# Antibody mutations against a Leptospira STAS domain protein

The target, a STAS domain protein from Leptospira: MSLEIKVSELGQKNSRPIFHLELSGEASIYFVLDWKSKIQSLLDKNPIRIEIDTSSLEKVDSSFVQSLILLKKDSLDRSWDLAILNHPKCLLEFYDLYGLIGFFQDRIRISKKDSSEFKFSYGLEKV

The starting antibody Fv: VH: QVQLVQSGAEVKKPGASVKVSCKASGYNFANHDLHWVRQAPGQGLEWMGYIFSKKGEIKYNEKFRGKATMTSDTSASTAYMELSSLRSDDTAVYYCARSLGTYYALYYWGQGTTVTVSS VL: DIVMTQSPSTLSASVGDRVTITCKASQDIGELLAWYQQKPGKAPKLLISDADVLMSGVPSRFSGSGSGTEFTLTISSLQPDDFATYFCQQAVQVPLTFGQGTKLEIK

A model of the two together, with the target as the first chain:
Amino acid sequence: MSLEIKVSELGQKNSRPIFHLELSGEASIYFVLDWKSKIQSLLDKNPIRIEIDTSSLEKVDSSFVQSLILLKKDSLDRSWDLAILNHPKCLLEFYDLYGLIGFFQDRIRISKKDSSEFKFSYGLEKV
Amino acid sequence: QVQLVQSGAEVKKPGASVKVSCKASGYNFANHDLHWVRQAPGQGLEWMGYIFSKKGEIKYNEKFRGKATMTSDTSASTAYMELSSLRSDDTAVYYCARSLGTYYALYYWGQGTTVTVSS
Amino acid sequence: DIVMTQSPSTLSASVGDRVTITCKASQDIGELLAWYQQKPGKAPKLLISDADVLMSGVPSRFSGSGSGTEFTLTISSLQPDDFATYFCQQAVQVPLTFGQGTKLEIK
Repeated sequence: MSLEIKVSELGQKNSRPIFHLELSGEASIYFVLDWKSKIQSLLDKNPIRIEIDTSSLEKVDSSFVQSLILLKKDSLDRSWDLAILNHPKCLLEFYDLYGLIGFFQDRIRISKKDSSEFKFSYGLEKV
Repeated sequence: QVQLVQSGAEVKKPGASVKVSCKASGYNFANHDLHWVRQAPGQGLEWMGYIFSKKGEIKYNEKFRGKATMTSDTSASTAYMELSSLRSDDTAVYYCARSLGTYYALYYWGQGTTVTVSS
Repeated sequence: DIVMTQSPSTLSASVGDRVTITCKASQDIGELLAWYQQKPGKAPKLLISDADVLMSGVPSRFSGSGSGTEFTLTISSLQPDDFATYFCQQAVQVPLTFGQGTKLEIK
């Protein structure tokens, strides 16, 4: 199983693009170089926002999670917006383990059945 | 490519019911809100509600509570809206739409389903 | 519910004109405002999200501005394709609410 990355340009603000990424498959150390290369090529276009839909990821590891942490830090340092969407259970396990909900501040929406498996409070649902 | 395809136009008599469908393709249906918006002839847009199938969450505009029933079949990537006890003022075009990203801007729209209620 | 009020309700203009449509929210919505274009018999088309983000495929003559309670949609030089009805929408909370619409007509 490999990592698949689908990129769409949604719009722009002040000539800075907004990208939407759909990730599927395995986001692990075996594929992280491909992921880092793709994300860097998008960053080189000076985006105002990158949205990452993680709903179809079947497997993640600490290397992928570290890449997201660094990407969030870059977004804060360089004043662009990172949004991670539709978190799968495998990603939420790392969020719970490392206490990352407050760091990313993305809305988390999971089934009521799955919510009992995690220690953290879920973010406030906007709208 | 994201696509929302709605069922065809309906002509109904007062007191009947109608069920409009919205079949989604090109994305993971269960992981996104699916909204319903109506537009009466010559009028503006009214939000009716949304369904979020992954959580089993349904939100209605209170104006339509009891009139509209929203359901989905996740295996068919299809949302449904049933209107009951139809009246002539239920005559409208009914749209399904999907929001994008973190906020409720409606980026993807179905083509609309015209429901006409006349005796 | 957040009430969205558009002005004007109808606007007559000529090709090449600069037009401005305004939208006022009954409470502070930050920048969470969308603008739609709708032509007869068609679904609405999202033009602007987040008050000033131009959606992909929308001509650069469209722009949005504002925050808080007052917002504008500007078309810098009208084209024949721009004669339509325009709606604003607050995207911050349910129930989602739209302005009553602005019909842009050829003069």

The site spans target strands carrying L10, Q12, K13 and D53, and loops carrying S55, N86, R107 and R109. At the start, the light chain pairs with the backbone of target L10 and Q12, while the heavy chain meets target D53 and the loops. Numbering is sequential along each chain rather than following an antibody scheme.

Every structure and every effect on binding here is computed rather than measured. Each mutant is built on the best design so far, the incumbent, and compared with it.

## Heavy-chain D to R at position 33

Q: What does reversing this CDR-H1 charge do?

A: Predicted binding is reduced. Heavy-chain D33 forms a salt bridge with target R109, which an arginine would probably repel, though the mutant's pose is too uncertain to show this. The aspartate stays.

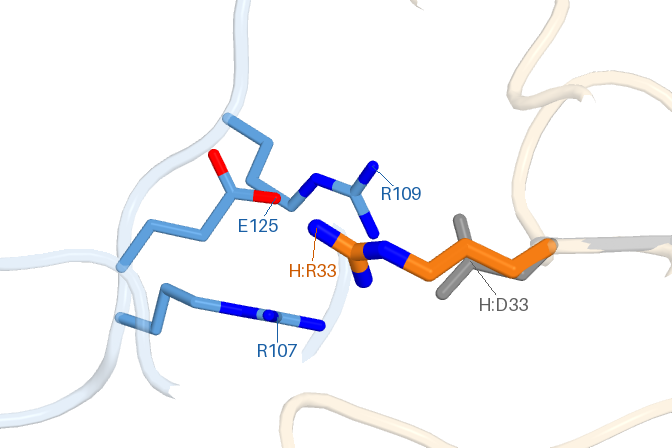
Heavy-chain D to R at position 33, overlaid on the earlier pose, with the old side chain gray, the new one orange and target R107, R109 and E125 blue. Each close-up shows one of several predicted models, with close polar atoms joined by dashes; a bond that most other predictions lack is treated as absent in the text.

## Light-chain S to G at position 56

Q: What happens when this CDR-L2 serine becomes glycine?

A: The mutant is far less likely to bind, by the model. Light-chain S56 shares a backbone hydrogen bond with target L10. Glycine's flexibility may loosen that pairing, but there is no reliable pose to check. Serine is kept.

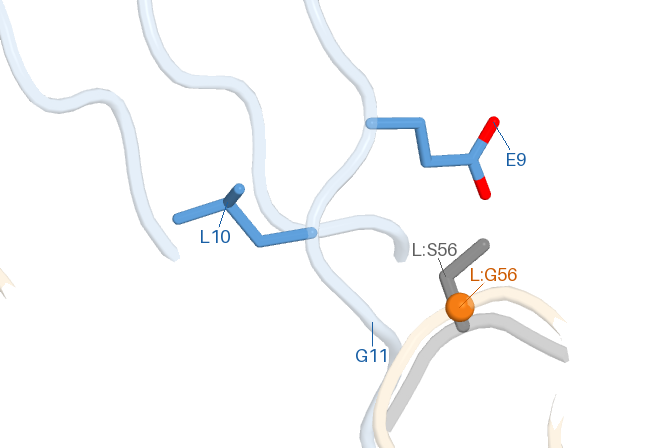
Light-chain S to G at position 56, beside target E9, L10 and G11.

## Heavy-chain K to D at position 55 and T to E at position 102

Q: How do two new acidic residues fare?

A: Predicted binding is improved, and this mutant becomes the incumbent. Heavy-chain K55 rests against target I110, whereas the aspartate only grazes target R109 and S111. Heavy-chain T102 brushes target A83 and L85, and the glutamate sits near the like charge of target D106. These contacts do not explain the gain. Extra negative charge may suit the target's nearby arginines, but neither mutation can be credited alone.

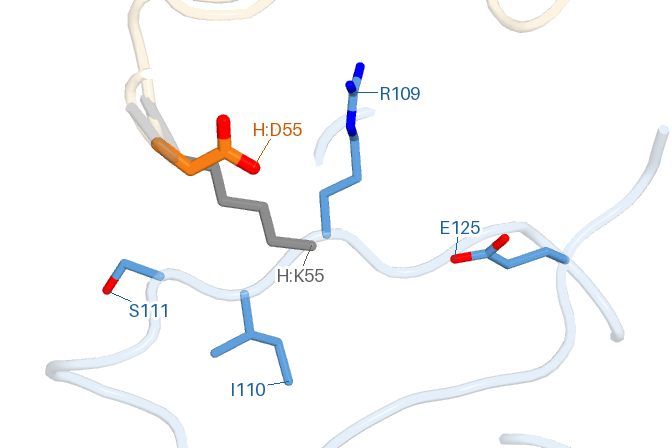
Heavy-chain K to D at position 55, with target R109, I110, S111 and E125.

## Light-chain M to Y at position 55 and V to K at position 92

Q: What comes of a ring in CDR-L2 and a positive charge in CDR-L3?

A: Together they reduce predicted binding, and neither is kept. The tyrosine lies against target L10, which the methionine only skims. The lysine just reaches target V127, while the valine has no lasting contact. Neither change offers a clear cause.

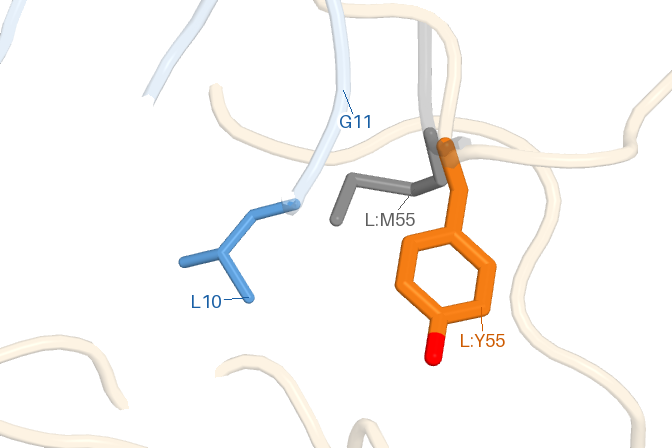
Light-chain M to Y at position 55, near target L10 and G11.

## Heavy-chain A to T at position 105

Q: What does threonine do at this CDR-H3 position?

A: Predicted binding is greatly improved, giving a new incumbent. Neither residue holds a contact with the target, but the pose moves. Heavy-chain Y50 gains a hydrogen bond to target R109, heavy-chain R98 gains a salt bridge to target E22, and heavy-chain N31 switches its hydrogen bond from target S55 to S56. Heavy-chain F52 and E57 lose their hold on target R109. The branched threonine may act indirectly, by reshaping its loop.

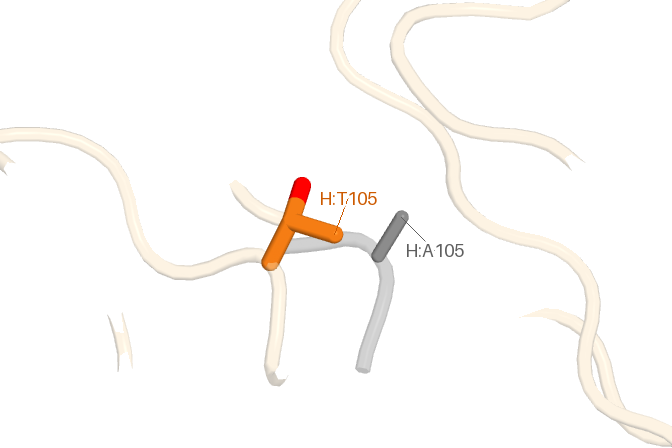
Heavy-chain A to T at position 105, with no target residue near enough to draw.

## Light-chain V to E at position 92

Q: How does glutamate compare with valine here?

A: By the model, this mutant is much less likely to bind, so valine remains. In the incumbent, light-chain V92 has a backbone hydrogen bond to target R107, which the glutamate hardly contacts. An opposite charge nearby does not guarantee a salt bridge.

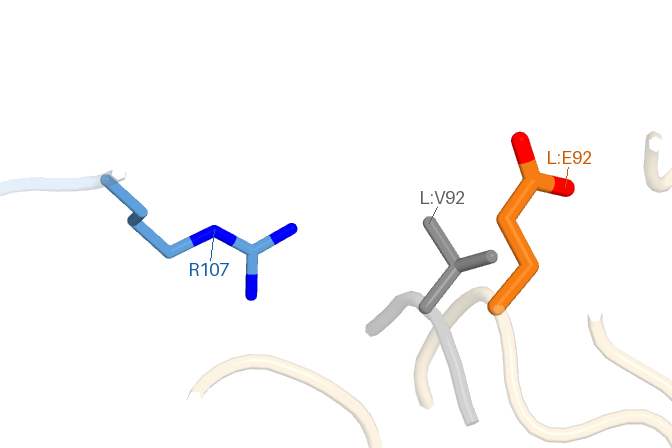
Light-chain V to E at position 92, next to target R107.

## Heavy-chain R to N at position 98

Q: What follows when this arginine becomes a shorter, neutral asparagine?

A: Predicted binding is sharply reduced, and the incumbent stands. The salt bridge to target E22 disappears, and heavy-chain L100 loses its packing against target L10 and H20. The arginine may therefore help position CDR-H3 as well as supplying a charge.

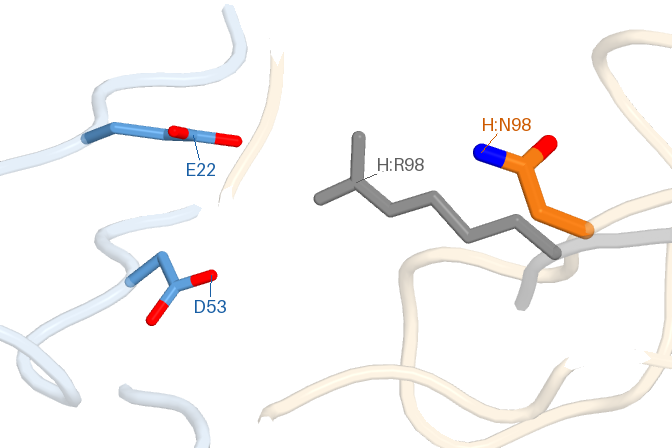
Heavy-chain R to N at position 98, with target E22 and D53.

## Heavy-chain D to R at position 33 and F to L at position 52

Q: How does the charge reversal fare alongside a leucine in CDR-H2?

A: Predicted binding is about unchanged, and the pair is not adopted. The arginine replaces a salt bridge to target R109 with a like-charge encounter, and the leucine loses phenylalanine's faint contact there. Heavy-chain E102 gains a salt bridge and heavy-chain Y104 a hydrogen bond to that same residue, which may compensate.

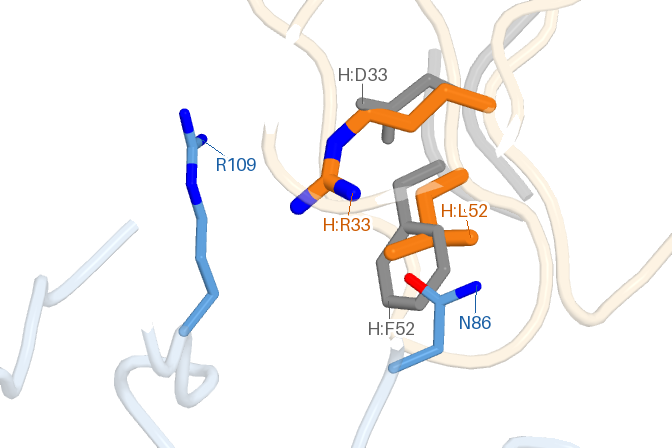
Heavy-chain D to R at position 33 and F to L at position 52, with target N86 and R109.

## Heavy-chain D to R at position 33, on the current incumbent

Q: And what does the arginine do without the leucine?

A: It greatly reduces predicted binding and is dropped. Like charges again replace the salt bridge to target R109, and heavy-chain Y50 loses its hydrogen bond there, although heavy-chain D55 gains a salt bridge. The previous mutant's leucine seems to offset the cost, perhaps by allowing a rearrangement.

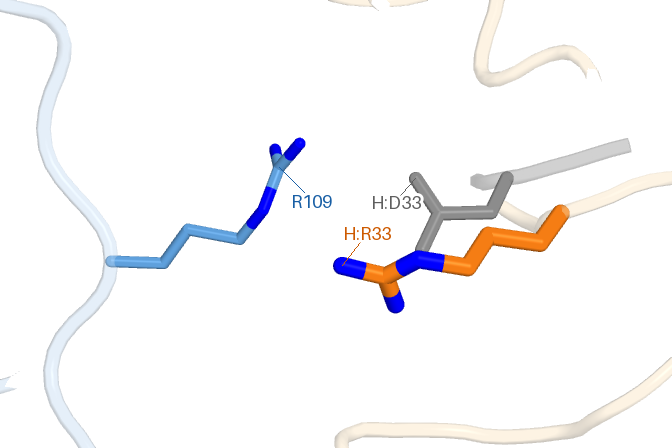
Heavy-chain D to R at position 33, beside target R109.

## Heavy-chain Y to P at position 50 and L to H at position 100

Q: What do proline and histidine do together?

A: The mutant is about as likely to bind, by the model, so the incumbent stays. Proline gives up tyrosine's hydrogen bond to target R109. Histidine keeps leucine's packing against target L10 and H20, trading a backbone hydrogen bond to target N86 for a hydrogen bond to target E51. Elsewhere, heavy-chain R98 loses its salt bridge to target E22, while heavy-chain H32 gains a hydrogen bond there. Gains and losses may cancel.

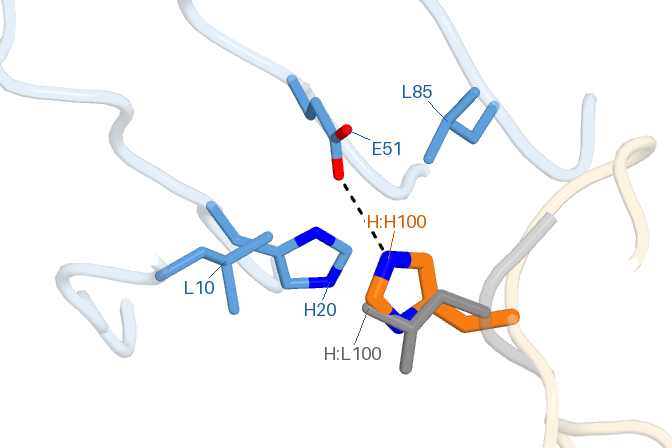
Heavy-chain L to H at position 100, among target L10, H20, E51 and L85.

## Heavy-chain D to T at position 55

Q: What if threonine replaces this aspartate?

A: Predicted binding is much reduced, so aspartate is retained. Heavy-chain D55 sits against target S111, and threonine adds contact with target I110. However, the pose changes, and heavy-chain L100 and E102 lose their hydrogen bonds to target N86. Negative charge may matter more here than extra packing.

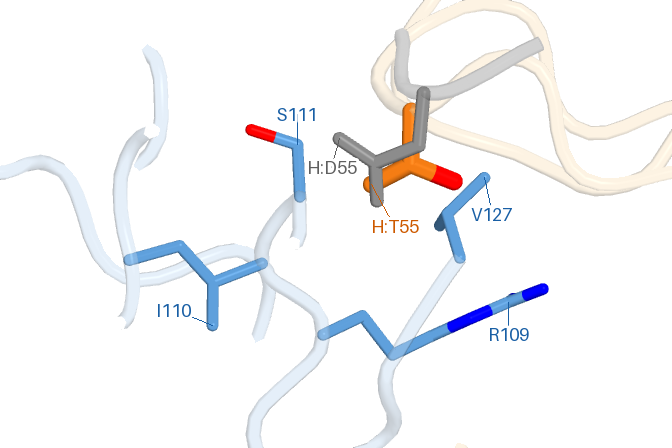
Heavy-chain D to T at position 55, with the old binder overlaid on the new pose, near target R109, I110, S111 and V127.

## Heavy-chain H to Y at position 32

Q: How does the larger ring of tyrosine fare?

A: The model makes this mutant far less likely to bind, and histidine stays. Tyrosine preserves the hydrogen bond to target D53, packs against it and adds a bond to target E22. Yet heavy-chain R98 loses its salt bridge, and heavy-chain L100 and E102 lose their bonds to target N86. The added bulk may disturb CDR-H3.

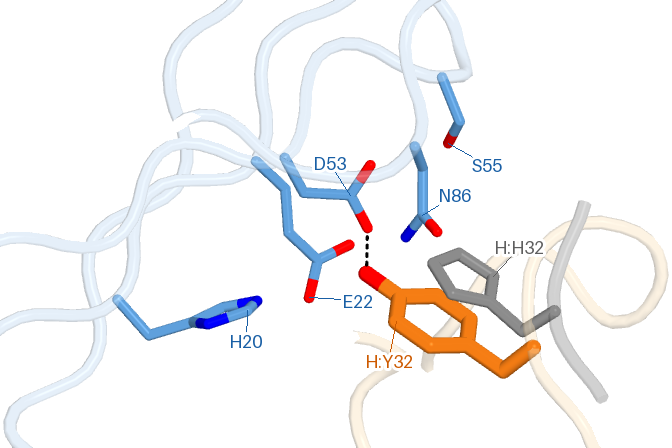
Heavy-chain H to Y at position 32, with target H20, E22, D53, S55 and N86.

## Heavy-chain Y to L at position 103

Q: What happens when leucine replaces this aromatic residue?

A: Predicted binding is strongly reduced, and the mutation is discarded. Heavy-chain Y103 lies against target R107, while leucine finds no lasting contact and the antibody shifts. A flat ring probably suits the arginine better than a branched side chain does.

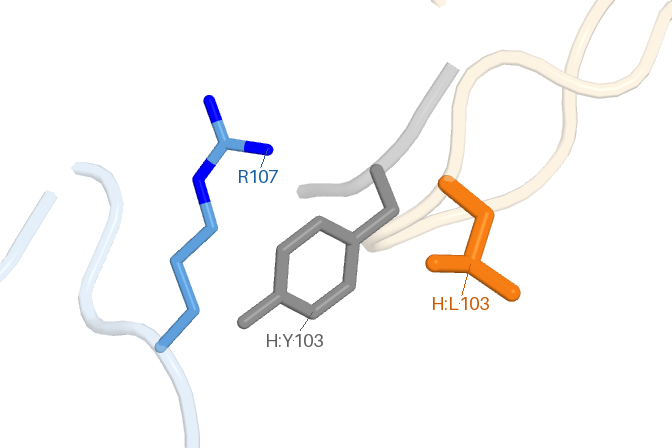
Heavy-chain Y to L at position 103, beside target R107.

## Heavy-chain S to Q at position 53

Q: What does the longer glutamine do in CDR-H2?

A: This mutant is more likely to bind, by the model, and becomes the incumbent. Neither serine nor glutamine steadily touches the target, so the contacts leave the gain unexplained. Heavy-chain R98 even loses its salt bridge to target E22, suggesting that this bond is dispensable.

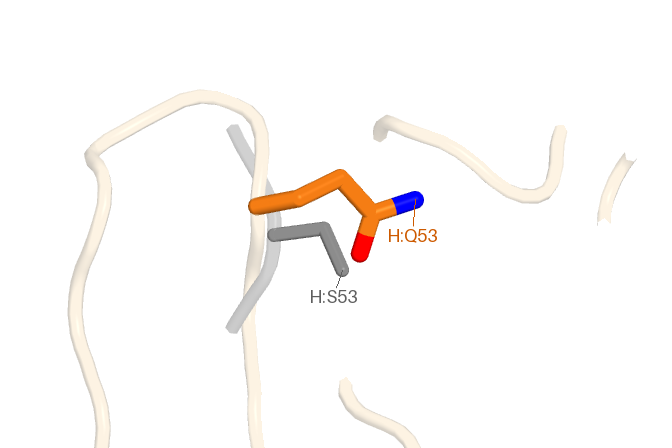
Heavy-chain S to Q at position 53, with no target residue within drawing range.

## The resulting design

The best design carries four heavy-chain mutations: S to Q at position 53, K to D at position 55, T to E at position 102 and A to T at position 105. Its predicted binding is greatly improved over the start, and its interface is modelled with confidence.

Its sequence: VH: QVQLVQSGAEVKKPGASVKVSCKASGYNFANHDLHWVRQAPGQGLEWMGYIFQKDGEIKYNEKFRGKATMTSDTSASTAYMELSSLRSDDTAVYYCARSLGEYYTLYYWGQGTTVTVSS VL: DIVMTQSPSTLSASVGDRVTITCKASQDIGELLAWYQQKPGKAPKLLISDADVLMSGVPSRFSGSGSGTEFTLTISSLQPDDFATYFCQQAVQVPLTFGQGTKLEIK

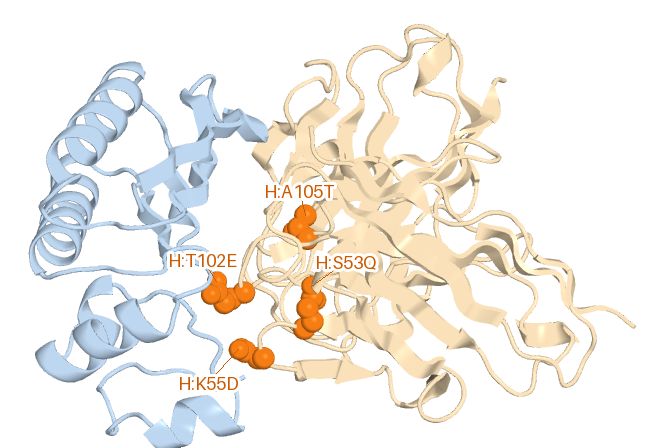
The final complex, with the target pale blue, the antibody pale orange and side chains that differ from the start as orange spheres.

## What this target wants from a binder

Along the target's strands, the predictions favor backbone pairing from light-chain L54 and S56 to target Q12 and L10, and an acid, light-chain D52, opposite target K13. Heavy-chain L100 covers target L10 and H20, and heavy-chain H32 hydrogen-bonds to target D53.

Around target R107 and R109, they favor acids and aromatic rings: heavy-chain D33 for a salt bridge, Y50 for a hydrogen bond, E102 and Y103 for packing, and D55 nearby. Heavy-chain Q53, R98 and T105 are also preferred, apparently for indirect reasons.

The predictions argue against glycine at light-chain position 56 and glutamate at light-chain position 92. On the heavy chain, they disfavor arginine introduced alone at 33, tyrosine at 32, threonine at 55, asparagine at 98 and leucine at 103. Preserving the surrounding contacts often seems to count for more than adding a local one.